Antibody Fv designs against a Mycena hydrophobin

The target was a protein from the fungus Mycena, annotated as a hydrophobin, and the sequence used may be a single domain of it. Its site was made mostly of loops and a short helical stretch, with acidic and polar side chains alongside exposed phenylalanines.

Target sequence: MFNSKALLASTLAALVSFTVASPAKPSPDAGTTVTACTGSFGTGCLPVSVSFGVCTNLNDALSGEVTSVNVPDGLICTFFEGFGCSDAHISLQQGTYDFRFTNPFFDKQAHSLNCSPQ

Starting Fv, heavy and light chains: VH: DVQLVESGGGLVQPGGSRKLSCAASGFTFSSYRMHWVRQAPEKGLEWVAYINADGYVKYYADTVKGRFTISRDNPKNTLFLQMTSLRSEDTAMYYCARSLENSPSYRYVMDVWGAGTTVTVSS VL: DIQLTQSPASLAVSLGQRVTISCRASESVSGELGSGLQWYQQKPGQPPKLLIYAASNLQSGVPARFSGSGSGTDFSLNIHPVEEDDIAMYFCQQGFLRPATFGGGTKLEIK

All structures and outcomes here were computed, and none was measured. Residues are numbered sequentially along each chain, and those of the antibody are marked heavy or light. Each design made one change to the parent, meaning the best design up to that point.

The predicted affinity for heavy Asn52→Arg was badly compromised. In the parent, this CDR-H2 asparagine hydrogen-bonded to target Asp87, while the variant could not be placed reliably on the target. Arginine suits an acidic partner in principle, but it may have been too long for a gap that asparagine already bridged.

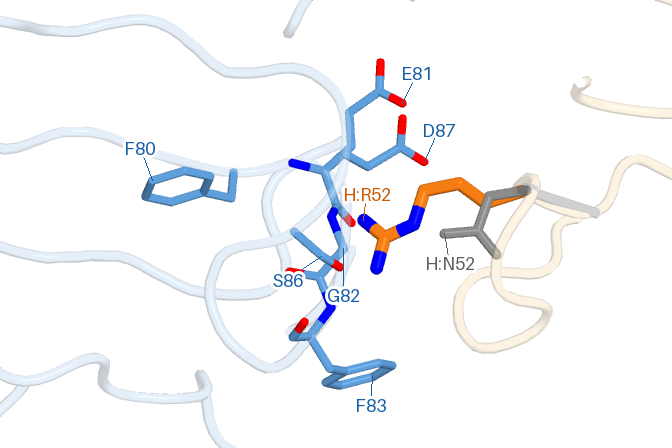
Heavy Asn52→Arg laid onto the parent's pose near target Glu81, Phe83 and Asp87, with the old side chain gray, the new one orange and the target's residues blue. These views use one predicted model apiece and draw its polar contacts as dashes; some don't hold up in repeat predictions, and the text doesn't count them.

In the light Gly34→Tyr mutant, predicted binding was diminished. The CDR-L1 glycine had only grazed target Phe105, and with tyrosine the binding mode became uncertain. A ring might have stacked there, but the loop perhaps needed the space or backbone freedom that glycine allows.

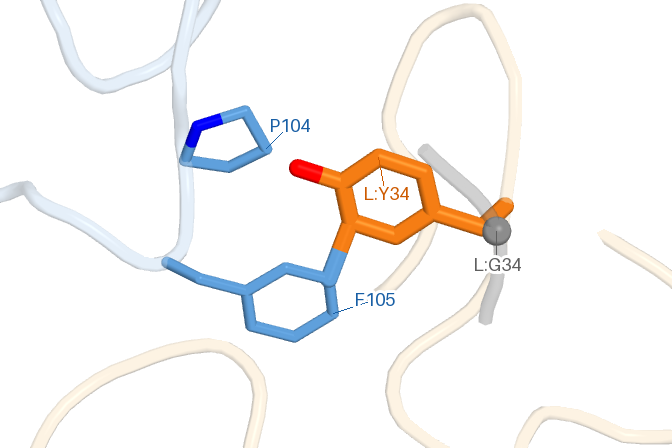
Light Gly34→Tyr beside target Pro104 and Phe105.

With heavy Ser105→Phe in place, the binder was predicted to fall far short of the parent. The small CDR-H3 serine had rested against target Phe105, and its replacement left no dependable model of the complex. A bulky side chain probably crowded the space around the target's ring.

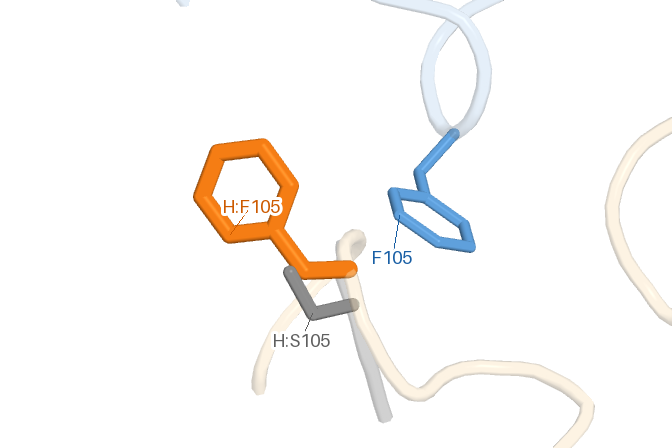
Heavy Ser105→Phe beside target Phe105.

The modeled complex suggested that light Leu97→Arg tightened binding relative to the parent. The CDR-L3 leucine had lain against target Asp107, a nonpolar group next to a charge. Arginine formed a salt bridge with that aspartate, and also lay along target Arg100 and hydrogen-bonded to its backbone. These gains apparently outweighed a new close approach between two acids, heavy Asp54 and target Asp87. This design became the parent.

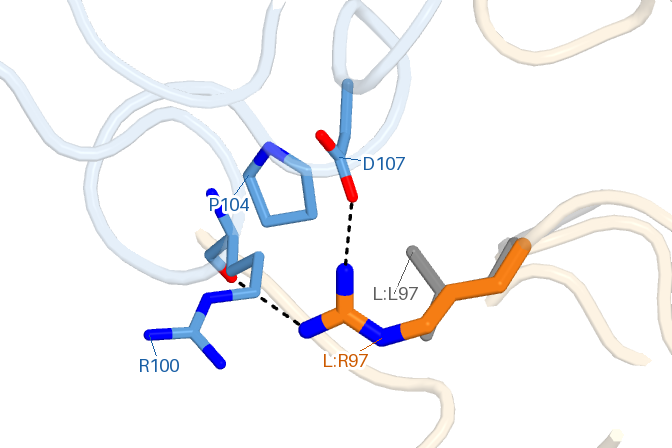
Light Leu97→Arg with target Arg100, Pro104 and Asp107.

The change heavy Ala53→Leu loosened the binder's predicted hold. The CDR-H2 alanine had made no consistent contact, whereas leucine reached target Asp87, and heavy Tyr59 lost its hydrogen bond to the backbone of target Gln109. Covering a carboxylate with hydrocarbon can deprive it of water without offering a polar partner, which may explain the cost.

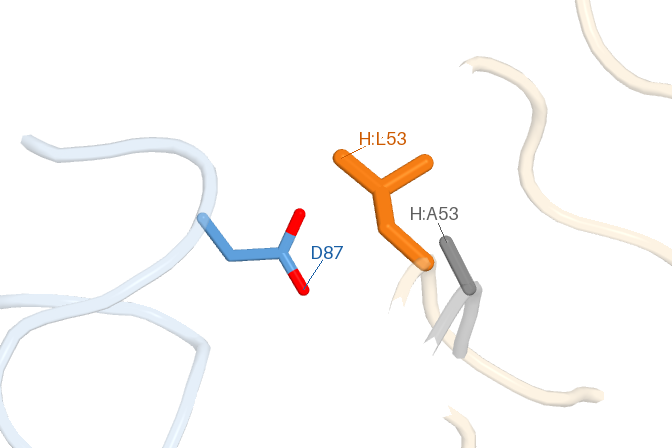
Heavy Ala53→Leu next to target Asp87.

For heavy Arg107→Ser, computed affinity was severely compromised. This CDR-H3 arginine had formed a salt bridge with target Glu81, hydrogen-bonded to the backbone of target Phe105, and both touched and hydrogen-bonded to target Gln109. The serine variant had no trustworthy pose, presumably because a short, neutral side chain could not tie these parts of the site together.

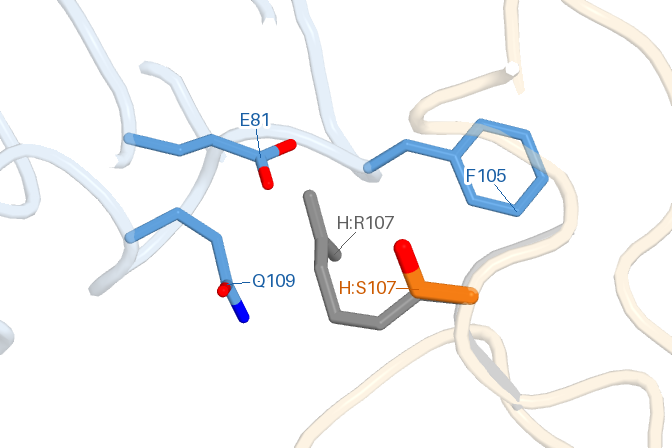
Heavy Arg107→Ser laid onto the parent's pose, with target Glu81, Phe105 and Gln109.

The heavy Tyr56→Arg mutant showed enhanced binding in the prediction. The CDR-H2 tyrosine had scarcely reached target Phe83, but arginine settled against that residue and hydrogen-bonded to its backbone. A long, flexible side chain with a donor at its tip seemed to suit both sorts of contact. Heavy Tyr59 again lost its bond to the backbone of target Gln109, so that loss need not spoil a design. The change was carried forward along with light Arg97.

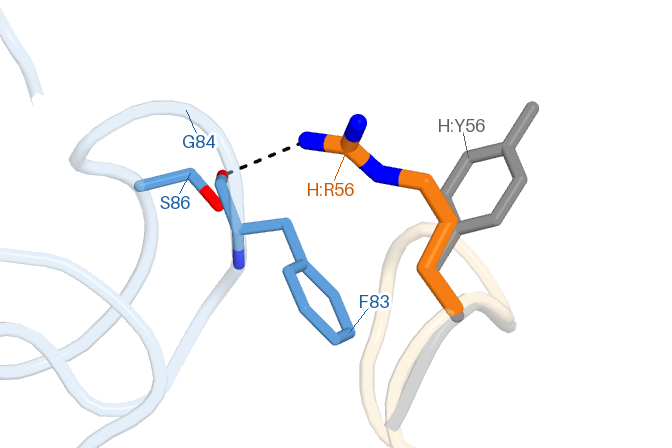
Heavy Tyr56→Arg near target Phe83, Gly84 and Ser86.

With light Gly95→Glu, the binder was expected to underperform the parent by a wide margin. The CDR-L3 glycine had sat at the fringe of target Phe105, and the glutamate variant found no convincing position on the target. The likely problem was added bulk and charge beside a hydrophobic ring, though strain in the loop was also possible.

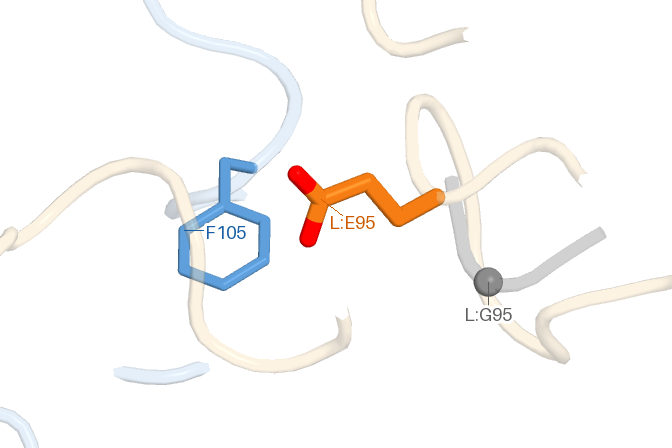
Light Gly95→Glu beside target Phe105.

Modeling suggested that light Leu33→Ile left binding about where it was. Both side chains met target Phe105 from CDR-L1, and their similar size and hydrophobicity probably made them interchangeable. The parent kept its leucine.

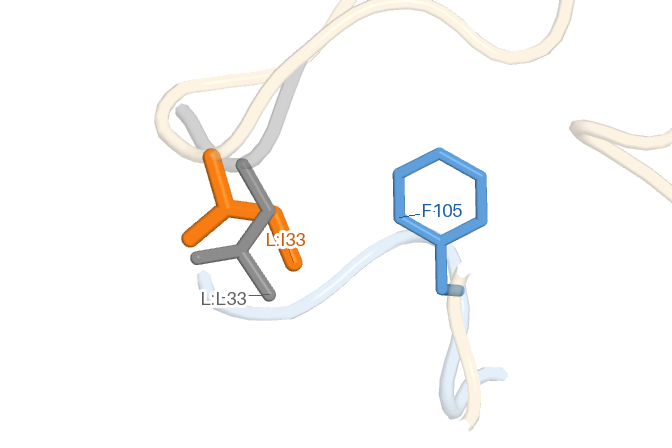
Light Leu33→Ile beside target Phe105.

After the change heavy Arg107→Lys, the predicted hold on the target was looser. Lysine preserved the salt bridge to target Glu81 and the hydrogen bond to target Gln109, but not the bond to the backbone of target Phe105. Neither it nor heavy Tyr59 remained packed against the glutamine. The loss was milder than with serine, suggesting that charge and length did part of the job and arginine's broad guanidinium group did the rest.

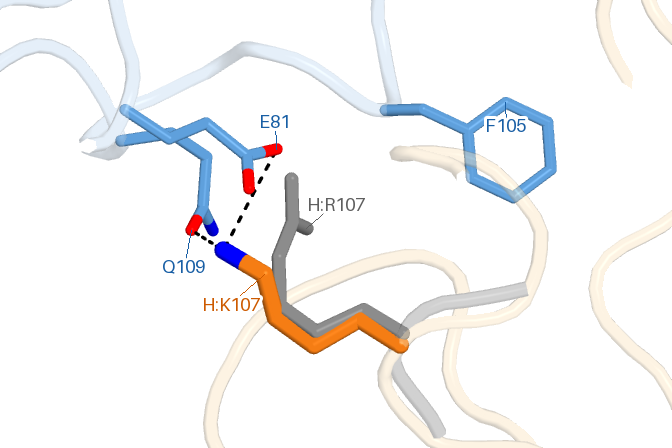
Heavy Arg107→Lys with target Glu81, Phe105 and Gln109.

Predicted affinity for heavy Pro104→Trp was heavily compromised. The CDR-H3 proline had touched target Ala88. Tryptophan spread across target Ala88, Ile90, Phe105 and Phe106 and hydrogen-bonded to the backbone of target His89. Heavy Tyr50 and heavy Arg107 also gained contacts with target Glu81, while light Leu33 lost touch with target Phe105. These mostly added contacts did not explain the result, although proline may have been holding the loop in a useful shape.

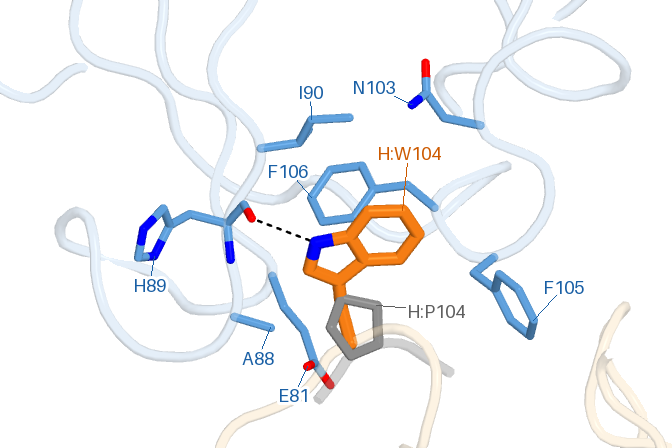
Heavy Pro104→Trp among target Glu81, Ala88, His89, Ile90, Phe105 and Phe106.

In the heavy Arg56→Ile mutant, modeled binding was greatly diminished. Isoleucine still lay against target Phe83 but could not hydrogen-bond to its backbone, and a new contact between heavy Asn52 and target Asp87 did not compensate. Taken with the earlier tyrosine, this suggested that the position gained from arginine's polar, charged tip more than from nonpolar surface.

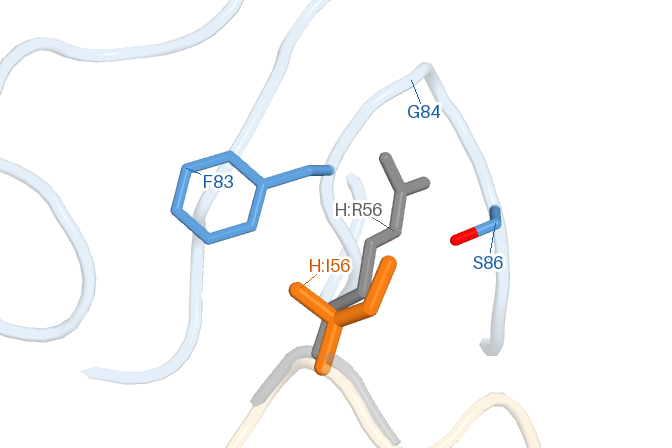
Heavy Arg56→Ile near target Phe83, Gly84 and Ser86.

With light Phe96→Met in place, the binder was predicted to outperform the parent by a large margin. Methionine touched target Pro104 and Phe105 from CDR-L3, just as phenylalanine had. The difference appeared in CDR-L1, where light Glu32 now met target Asn103 and Phe105 and hydrogen-bonded to the backbone of the latter. The slimmer, more flexible methionine may have let the light chain sit closer. This design became the parent.

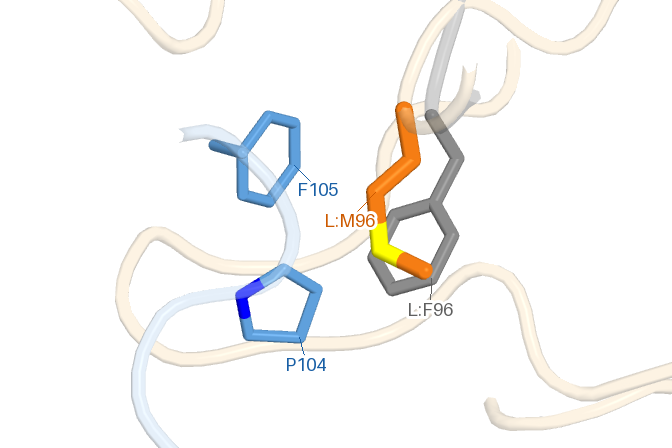
Light Phe96→Met against target Pro104 and Phe105.

The modeled complex indicated that light Leu33→Ser made little difference to binding. Serine gave up most of leucine's contact with target Phe105, while heavy Pro104 picked up a contact with target Phe106. Either that shift compensated or the leucine had contributed little. The parent was retained.

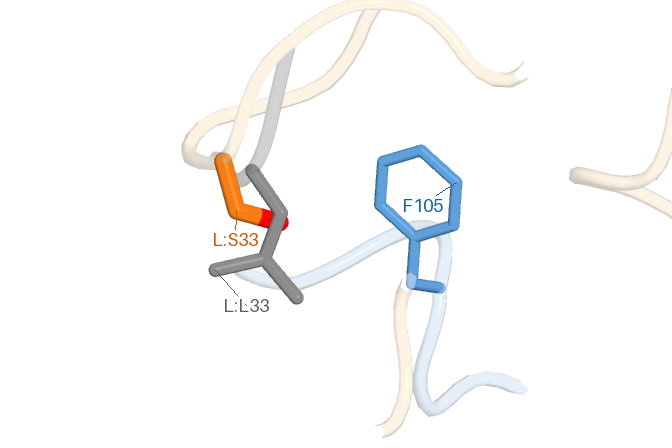
Light Leu33→Ser beside target Phe105.

The change heavy Ser105→Trp left the predicted hold much looser. Tryptophan touched target Phe105 as serine had, but light Glu32 lost its contacts with target Asn103 and Phe105, including the backbone hydrogen bond. As with phenylalanine at this position, a large ring seemed to interfere with the fit around the target's own.

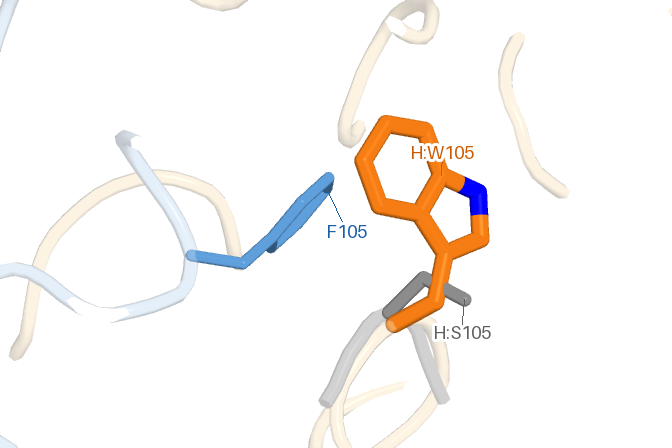
Heavy Ser105→Trp beside target Phe105.

The best design overall combined light Leu97→Arg, heavy Tyr56→Arg and light Phe96→Met. It was predicted to bind far better than the starting Fv, and its interface was modeled with confidence.

Final Fv: VH: DVQLVESGGGLVQPGGSRKLSCAASGFTFSSYRMHWVRQAPEKGLEWVAYINADGRVKYYADTVKGRFTISRDNPKNTLFLQMTSLRSEDTAMYYCARSLENSPSYRYVMDVWGAGTTVTVSS VL: DIQLTQSPASLAVSLGQRVTISCRASESVSGELGSGLQWYQQKPGQPPKLLIYAASNLQSGVPARFSGSGSGTDFSLNIHPVEEDDIAMYFCQQGMRRPATFGGGTKLEIK

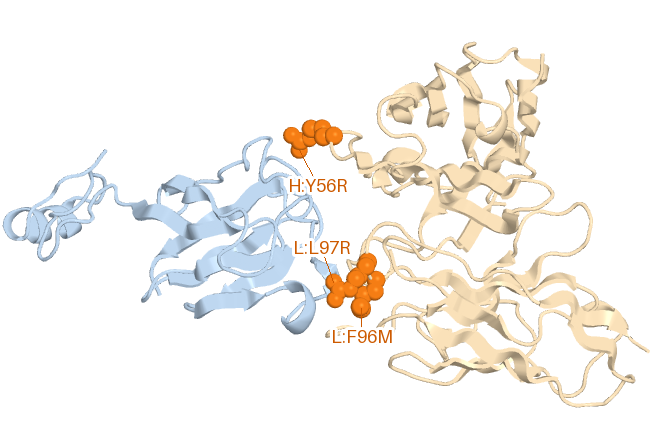
The whole final complex, with the target pale blue, the binder pale orange and the side chains that differ from the start shown as orange spheres.

The predictions favored arginines that reached the target's acids and exposed backbone: heavy Arg107 at target Glu81, Phe105 and Gln109, light Arg97 at target Asp107 and Arg100, and heavy Arg56 at target Phe83. Heavy Asn52 was preferred to arginine opposite target Asp87. Heavy Arg33, Val57 and Tyr59 and light Arg98 also contributed contacts but were never varied.

Around target Phe105, the predictions favored small or flexible side chains: methionine at light 96, serine at heavy 105, and glycine at light 34 and 95. Light 33 tolerated leucine, isoleucine or serine. The changes to avoid were added aromatic bulk near that ring, tryptophan in place of heavy Pro104, glutamate at light 95, leucine at heavy 53 against target Asp87, and replacements that gave up the backbone hydrogen bonds of heavy Arg56 or Arg107.